# Designing a minibinder against a Chitinophaga excisionase-family protein

The target is an excisionase family DNA binding protein from Chitinophaga.

Target sequence: MQEQLRIIQEQVNTLSNKVDLLLQQTAKTEIPAGLLSVQQAAAYLHLSVSHVYYLLATGKIKNLQRQKYSRILFSVQDLQAYLFQQNTRCKDEK

Starting design, a minibinder: SKSAFELLDELYDLRRRMRSGDLSREVFDRARRLYERFVRRLIIEIAISGYEASEDYAQYRQYMKYFLLDMERRLRERERREHQ

This is the structural model for those sequences.
Amino acid sequence: MQEQLRIIQEQVNTLSNKVDLLLQQTAKTEIPAGLLSVQQAAAYLHLSVSHVYYLLATGKIKNLQRQKYSRILFSVQDLQAYLFQQNTRCKDEK
Amino acid sequence: SKSAFELLDELYDLRRRMRSGDLSREVFDRARRLYERFVRRLIIEIAISGYEASEDYAQYRQYMKYFLLDMERRLRERERREHQ
């Protein structure tokens, strides 16, 4: 139960560190105007990059899907929609 | 053997099943094993062909990581409810 989550996290973290090291050595492509990368979305929302992936994976924000497995990009409008939902939903507990 | 793209495509089929409500320990375990194969293959492709060939796929390993963690959490919560 907790061990299954830890095993996935540990295996992914080990492989992710190797991928991240390799990625630091490559050139970047430019981001289209009006769109944000995952890193830029994290800065916009004042969240970690990991948290942005969590929000995306759980359906709380939308990815602009131009084609299958294209680079993950966000519009400011979709990020603002997420922030609006958070402000209206968090206060209705009695 | 299968490319990282083909493995991700199969993983997305399992993702679609789990999102539609077909979430079981069996389907989740199959997706977890497929995810591990995908990440290992992705590393090989980056080493051979460079990041540019796999740039977009690399982002989806993070997406799928958090998707599967959420699915396991939901599966465990369902299993806990069945014991009450």

The complexes and the verdicts on binding described here both come from structure prediction; none of them was measured.

## Helix 3 against Ala57, and its neighbors

Step 1 made three edits to the starting design, the first current lead: Arg40 to His, Tyr63 to Phe and Phe67 to Met. On the binder's helix 3, Tyr63 packed against the target's Leu56 and Ala57, while Phe67 only grazed Ala57. Arg40, on helix 2, brushed the target's Leu15. Together the edits were predicted to make the design bind the target far worse. The model no longer placed the binder with confidence, so there are no new contacts to read, and the old ones don't single out a culprit. The starting design stayed in the lead.

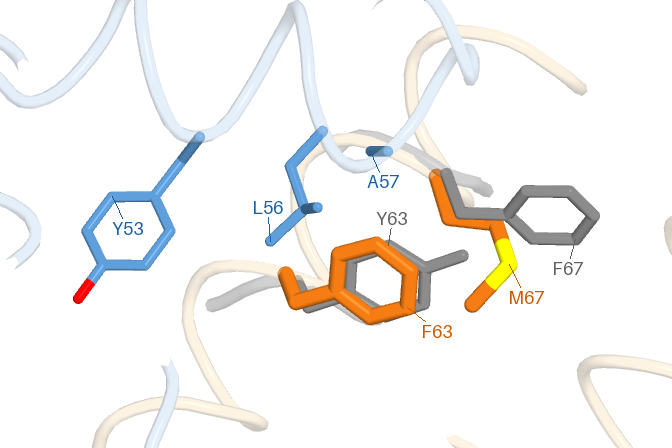
Tyr63 to Phe and Phe67 to Met near the target's Tyr53, Leu56 and Ala57, with the old side chains in gray, the new ones in orange and the target's residues in blue. In every panel, a dashed line is a polar contact in that particular model; the discussion ignores those that don't recur across predictions.

Step 2 moved along helix 3 with Asp56 to Phe and Gln59 to Asn. Asp56 packed on the target's Ser70 and Arg71 and hydrogen-bonded to the backbone of Arg71. Gln59 packed on Ile72 and hydrogen-bonded to its backbone. With both edits in place, the binder plausibly bound the target far worse, according to the prediction, and its position became uncertain. One possible reason is that Asn, though it keeps the amide, is shorter than Gln and may not reach Ile72. The lead was unchanged.

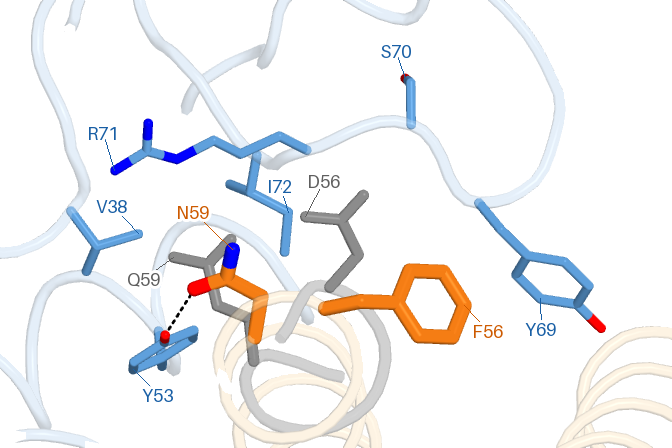
Gln59 to Asn and Asp56 to Phe, with the target's Val38, Tyr53, Tyr69, Ser70, Arg71 and Ile72.

Step 3 touched all three helices: Leu8 to Asn, Glu36 to Met and Glu72 to Thr. Leu8 packed on the target's Tyr69, Glu36 skimmed Gln11, and Glu72 lay against Leu5. Predicted verdict: a severely impaired binder, again with no trustworthy pose. Asn8 is a plausible contributor, since it puts a polar group where a greasy side chain had met an aromatic ring. The starting design remained the one to beat.

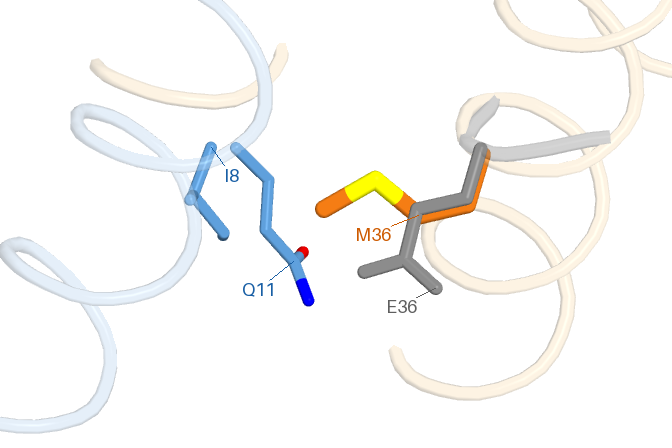
Glu36 to Met, with the variant laid onto the earlier design's pose, beside the target's Ile8 and Gln11.

## The Tyr53 and Tyr54 surface

Step 4 paired Tyr12 to Ser, on helix 1, with Tyr66 to Phe, on helix 3. Tyr12 packed on the target's Tyr69. Tyr66 packed on Ser50, Tyr53 and Tyr54 and hydrogen-bonded to Ser50. The prediction was that these edits make the design bind worse, though not drastically so. Ser12 still packed on Tyr69 and added a hydrogen bond to it, while Phe66 kept its packing but lost the bond to Ser50. The pose shifted: the binder's Arg19 gained a hydrogen bond to the backbone of Ala57, and Tyr51 left Thr26. The smaller surface of Ser12 may have cost something. Neither edit was kept.

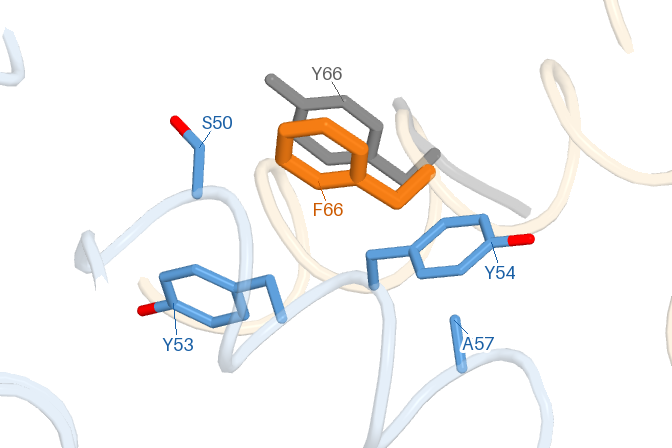
Tyr66 to Phe, with the target's Ser50, Tyr53, Tyr54 and Ala57.

Step 5 tried Ile46 to His on helix 2 and Phe67 to Lys on helix 3. Both old residues made only light contact, Ile46 with the target's Val19 and Leu22, and Phe67 with Ala57. With these edits the binder plausibly bound the target far worse, in the model's estimate, and no reliable pose emerged. Both replacements put polar or charged groups beside nonpolar side chains, which may be the trouble. The lead still did not move.

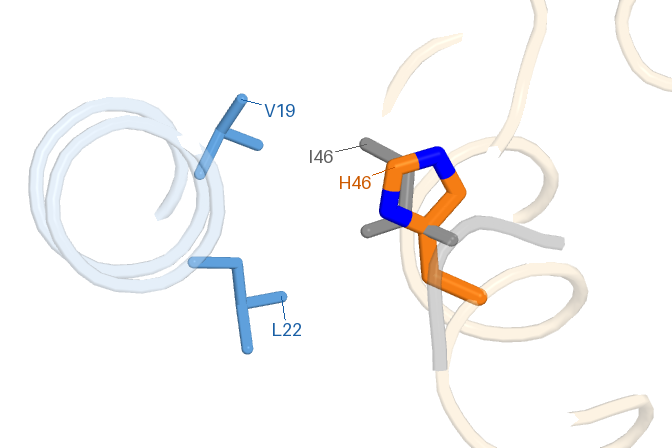
Ile46 to His, with the variant laid onto the earlier design's pose, near the target's Val19 and Leu22.

Step 6 returned to position 66 with Tyr66 to Met, joined by Asp70 to His one turn further along helix 3. Tyr66 had the contacts described above, and Asp70 packed on the target's Thr58. Predicted verdict: an improved binder. Met66 still packed on Tyr53 and Tyr54 but gave up Ser50, and His70 stayed on Thr58. In a shifted pose, the binder's Tyr63 gained packing on Tyr53, while Ile43 lost Leu15. A greasy, nonaromatic side chain may simply suit the two tyrosines, though the edits were not separated. Met66 and His70 were both carried forward in the new current lead.

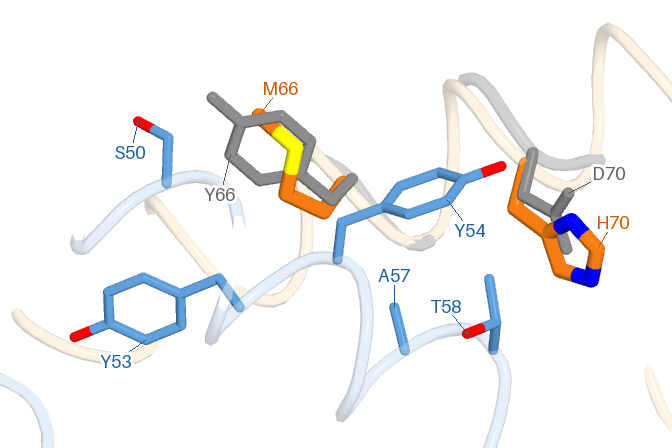
Tyr66 to Met and Asp70 to His, with the target's Ser50, Tyr53, Tyr54, Ala57 and Thr58.

## Helix 1 over Tyr69, and the Ser70 and Arg71 loop

Step 7 changed Tyr12 to Phe, Asp56 to Ala and Leu69 to Val. In the current lead, Tyr12 packed on the target's Tyr69 and Asp56 on Ser70 and Arg71, while Leu69 had no steady contact. The trio was predicted to make the design bind far worse, with the binder's placement lost. Ala56, small and nonpolar beside a polar stretch of loop, is one suspect, but the three edits can't be told apart. The lead kept its place.

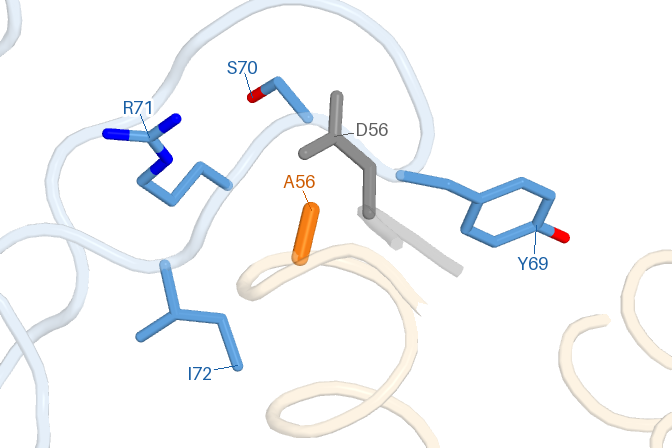
Asp56 to Ala, with the variant laid onto the earlier design's pose, near the target's Tyr69, Ser70, Arg71 and Ile72.

Step 8 put the starting residues back at two positions, Met66 to Tyr and His70 to Asp, and added Phe5 to Arg on helix 1. Phe5 packed on the target's Tyr69, Met66 on Tyr53 and Tyr54, and His70 on Thr58. With these edits, the binder plausibly bound the target worse, the model suggested. Arg5 still packed on Tyr69, Asp70 still met Thr58, and Tyr66 regained Ser50, hydrogen bond included. The shifted pose added contacts from Ile43, Tyr57 and Arg61 but lost Tyr63's packing on Tyr53. Since the starting design already ranked below the lead, the two reversions could account for this without any help from Arg5. Met66 and His70 stayed.

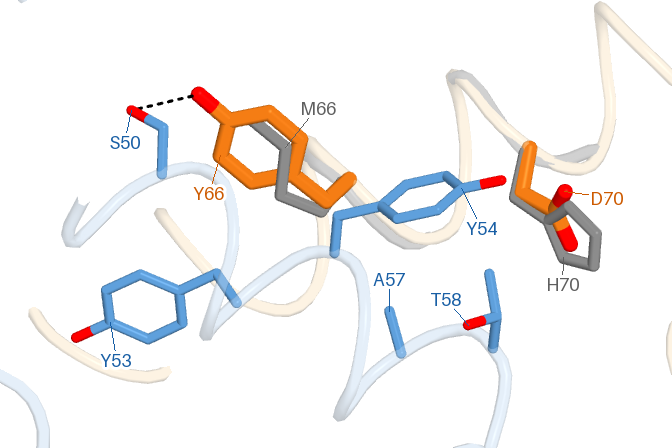
Met66 to Tyr and His70 to Asp, with the old binder laid onto the new pose, near the target's Ser50, Tyr53, Tyr54, Ala57 and Thr58.

Step 9 combined Tyr12 to Trp, Asp56 to Arg and Phe67 to Leu. The old residues packed on the target's Tyr69, packed on Ser70 and Arg71, and grazed Ala57, in that order. Predicted verdict: an equivalent binder. Trp12 held on to Tyr69, Arg56 kept Ser70 but not Arg71, and Leu67 packed more firmly on Ala57. As the pose shifted, Ile43 gained Leu15 and Tyr63 lost Tyr53. Arg56 may have let go of Arg71 because the two carry like charges. With no gain predicted, the lead stood.

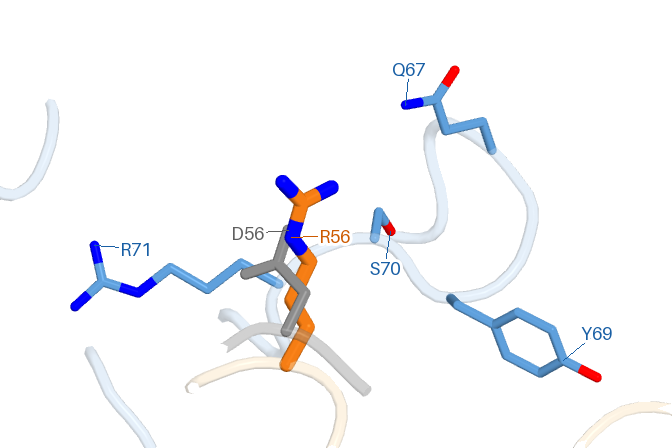
Asp56 to Arg, with the old binder laid onto the new pose, near the target's Gln67, Tyr69, Ser70 and Arg71.

Step 10 brought in three large aromatics: Leu8 to Tyr, Asp56 to Tyr and Met66 to Trp. Leu8 packed on the target's Tyr69 and hydrogen-bonded to it through its own backbone; Asp56 and Met66 had their usual partners. The edits were predicted to make the design bind far worse. Trp66 still packed on Tyr53 and Tyr54, and Tyr56 on Arg71, but Tyr8 hardly met Lys68 or Tyr69. The binder's Asp9 and Tyr12 also lost their packing on Tyr69, and Tyr60 lost Ile72. New contacts from Tyr12, Val39 and Tyr51 did not make up for it. The bulk of Tyr8 may have pushed helix 1 off Tyr69. Nothing was carried forward.

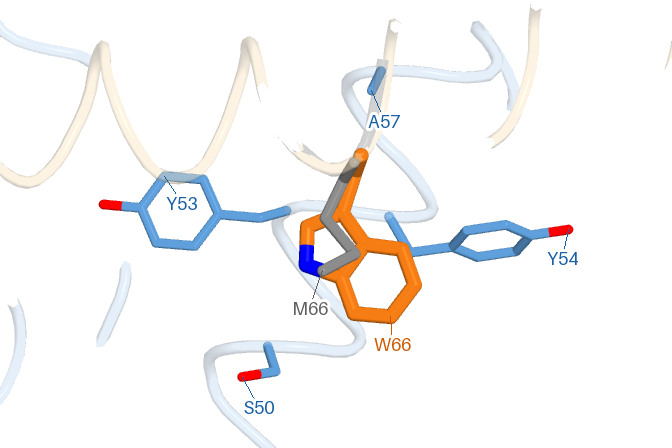
Met66 to Trp, with the old binder laid onto the new pose, near the target's Ser50, Tyr53, Tyr54 and Ala57.

## Between Tyr53 and Tyr69

Step 11 made Phe5 to Gln, Asp56 to Ser and Gln62 to Trp. Phe5 and Asp56 kept the contacts already described, and Gln62 packed on the target's Tyr53. With all three in place, the binder plausibly bound the target about the same, as predicted. Gln5 still packed on Tyr69, and Ser56 hydrogen-bonded to that residue's backbone. Trp62 spread over Asp20, Ser50 and Tyr53, with a hydrogen bond to Asp20. The pose shifted, with Tyr57 gaining Tyr69, His70 gaining Tyr54 and Tyr63 losing Tyr53. The gains and losses may have balanced. The lead did not change.

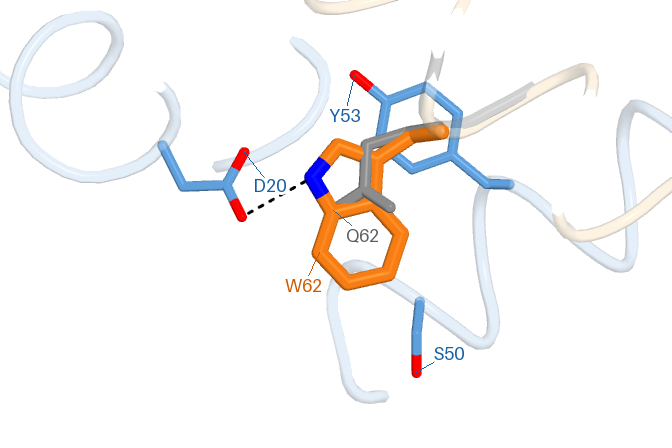
Gln62 to Trp, with the old binder laid onto the new pose, near the target's Asp20, Ser50 and Tyr53.

Step 12 changed Leu8 to Pro, Gln59 to Leu and Gln62 to Asn. In the lead, Gln59 packed on the target's Ile72 and hydrogen-bonded to its backbone and to Tyr53. Leu8 sat on Tyr69, and Gln62 on Tyr53. Predicted verdict: a severely impaired binder, without a dependable pose. Leu59 has no amide with which to replace Gln59's hydrogen bonds, which may be part of the reason. All three edits were dropped.

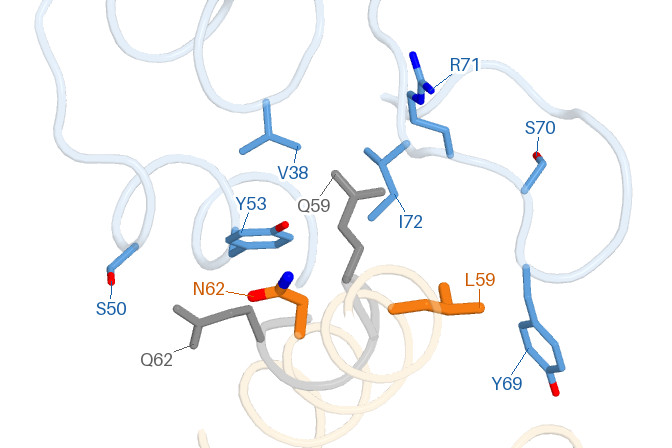
Gln59 to Leu and Gln62 to Asn, with the variant laid onto the earlier design's pose, near the target's Val38, Ser50, Tyr53, Tyr69, Ser70, Arg71 and Ile72.

Step 13 was a pair: Leu8 to Asp on helix 1 and Leu69 to Phe on helix 3. Leu8 packed on the target's Tyr69, whereas Leu69 had no steady partner. The pair was predicted to make the design bind far worse, and the model could not place it securely. A negative charge in place of a greasy contact with Tyr69 is the likelier problem, though Phe69 can't be cleared. The lead held.

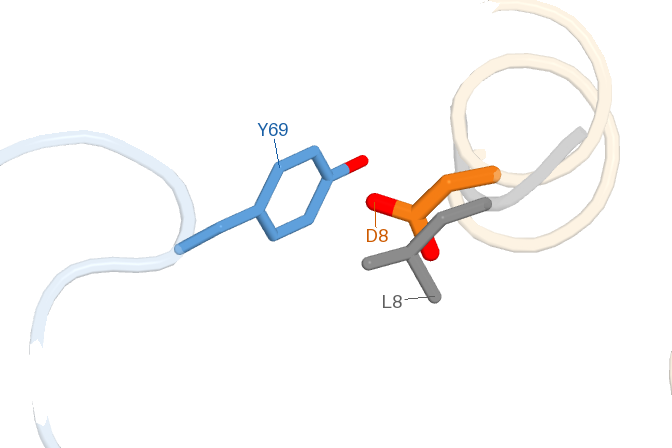
Leu8 to Asp, with the variant laid onto the earlier design's pose, near the target's Tyr69.

Step 14 made Phe5 to Tyr and Arg73 to Ala. Phe5 packed on the target's Tyr69; Arg73, near the end of helix 3, packed on Tyr54 and hydrogen-bonded to it. With both edits, the binder plausibly bound the target just as well, by prediction. Tyr5 kept the packing on Tyr69, as another aromatic ring might be expected to, while Ala73 had no steady contact at all. The lead was kept as it was.

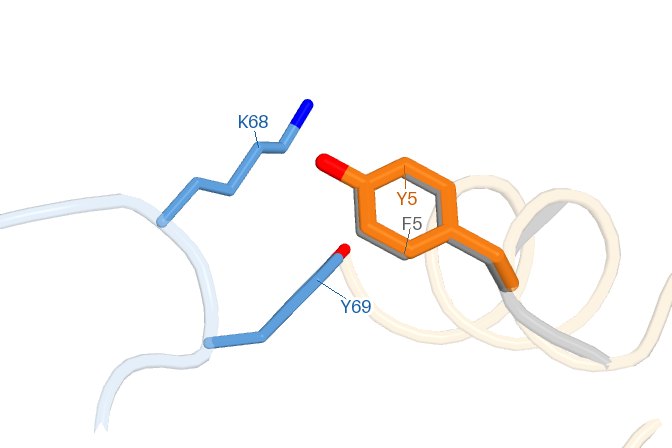
Phe5 to Tyr, with the old binder laid onto the new pose, near the target's Lys68 and Tyr69.

Step 15 made three modest-looking edits: Leu8 to Ile, Tyr12 to Asn and Glu55 to Asp. Leu8 and Tyr12 both packed on the target's Tyr69, and Glu55 just reached Arg71. Predicted verdict: a severely impaired binder, its pose unresolved. Asn12 is smaller and has no aromatic ring to set against Tyr69, which may have hurt, but Ile8 and Asp55 came along with it. None was retained.

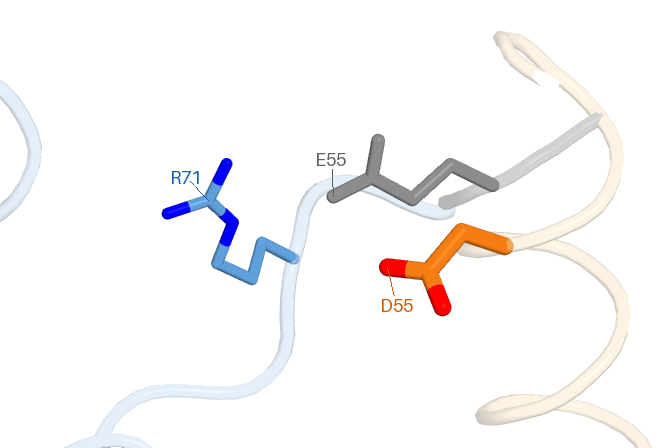
Glu55 to Asp, with the variant laid onto the earlier design's pose, near the target's Arg71.

Step 16 stayed on helix 1 with Phe5 to Leu and Tyr12 to Trp, both at residues packed on the target's Tyr69. The edits were predicted to make the design bind no differently. Leu5 and Trp12 both kept Tyr69, and Trp12 also reached Lys68. The shifted pose gained contacts from Ile43 to Val19 and from Arg61 to Ser16, and lost Tyr63's packing on Tyr53. Both replacements are still large and greasy, which may be why little changed. The lead carried on unaltered.

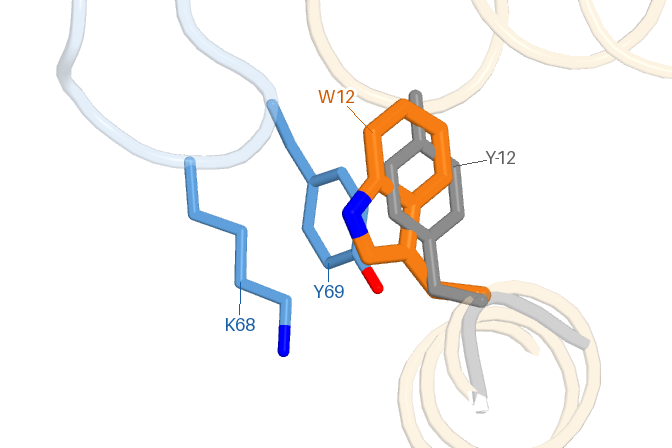
Tyr12 to Trp, with the old binder laid onto the new pose, near the target's Lys68 and Tyr69.

## Helix 3 at Ala57 and Tyr69 again

Step 17 made Ile43 to Glu, Tyr57 to Leu and Tyr63 to Val. Ile43 had no steady contact in the lead, Tyr57 barely met the target's Tyr69, and Tyr63 packed on Tyr53, Leu56 and Ala57. With these edits, the binder plausibly bound the target better, the model predicted. Leu57 now packed on Tyr69, and Val63 kept Tyr53 and Ala57 while releasing Leu56. Glu43 still touched nothing steadily. Elsewhere, the binder's Phe5 gained Lys68, Arg15 a hydrogen bond to the backbone of Ala57, and Tyr60 one to Asn63. Smaller greasy side chains on helix 3 may have allowed a closer fit, though the edits were not tested singly. All three were carried forward.

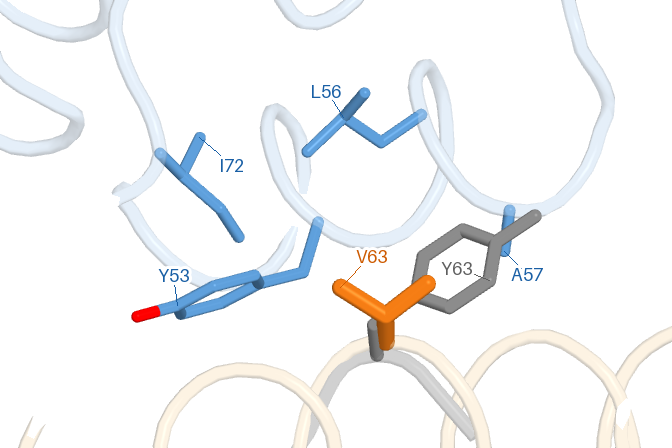
Tyr63 to Val, with the old binder laid onto the new pose, near the target's Tyr53, Leu56, Ala57 and Ile72.

Step 18 tried Arg19 to Thr, Glu52 to Pro and Met66 to Glu on that new lead. Arg19 brushed the target's Thr58 and Gly59, Glu52 had no steady contact, and Met66 packed on Tyr53 and Tyr54. Predicted verdict: a severely impaired binder, with no pose to rely on. Glu66 would set a charge against a largely aromatic surface, a likely but unproven cause. The edits were discarded.

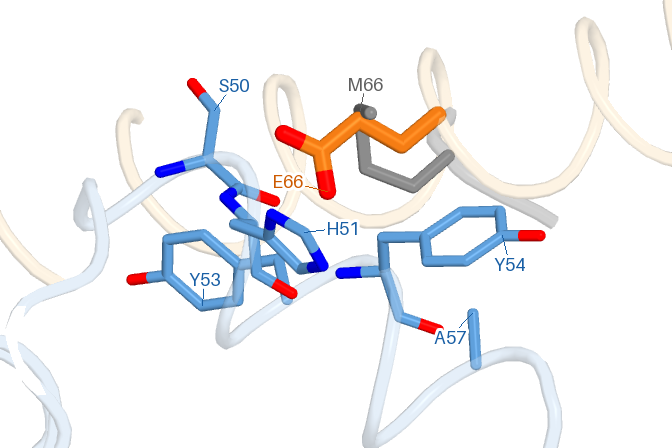
Met66 to Glu, with the variant laid onto the earlier design's pose, near the target's Ser50, His51, Tyr53, Tyr54 and Ala57.

## The design that came out ahead

The best-ranked design was the one from step 17. It differs from the start by Ile43 to Glu, Tyr57 to Leu, Tyr63 to Val, Tyr66 to Met and Asp70 to His, and it is predicted to bind better than the starting design.

Final design: SKSAFELLDELYDLRRRMRSGDLSREVFDRARRLYERFVRRLEIEIAISGYEASEDLAQYRQVMKMFLLHMERRLRERERREHQ

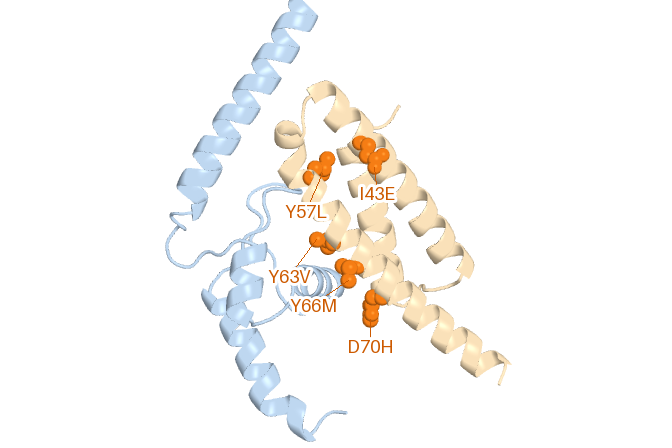
The whole final complex, with the target in pale blue, the binder in pale orange and the side chains that differ from the start as orange spheres.

## What this target wants from a binder

The predictions favor a binder that grips the target's Tyr69 from helix 1 and runs helix 3 along Tyr53, Tyr54, Ala57 and the loop from Ser70 to Ile72.

On helix 1, position 8 looks the strictest. Asn, Tyr, Pro, Asp and Ile all appeared in designs predicted to be far worse, always with other edits, so keeping Leu is the safe choice. Position 12 favors a large aromatic: Trp did as well as Tyr, while Ser and Asn came with losses. Phe did too, though in crowded company. Position 5 is forgiving, with Gln, Tyr and Leu all matching Phe.

On helix 3, position 66 favors Met, greasy but not aromatic. Designs with Tyr, Phe, Trp or Glu there all fared worse, though never through that edit alone, and the hydrogen bond to Ser50 seems dispensable. His70 arrived with Met66, and Leu57 with Val63, so their separate worth is unknown. Gln59 is best left alone, since both designs that replaced it did far worse. Position 56 tolerated Arg and Ser in place of Asp, whereas Phe, Ala and Tyr appeared only in failing combinations, which hints at a polar side chain. Position 67 accepted Leu for Phe, but designs with Met or Lys did far worse.

What the predictions advise against is charge facing Tyr53 and Tyr54, polar groups in place of Leu8, and the assumption that more contacts mean tighter binding: Trp62 added several for no predicted gain, and Ala73 gave some up at no predicted cost.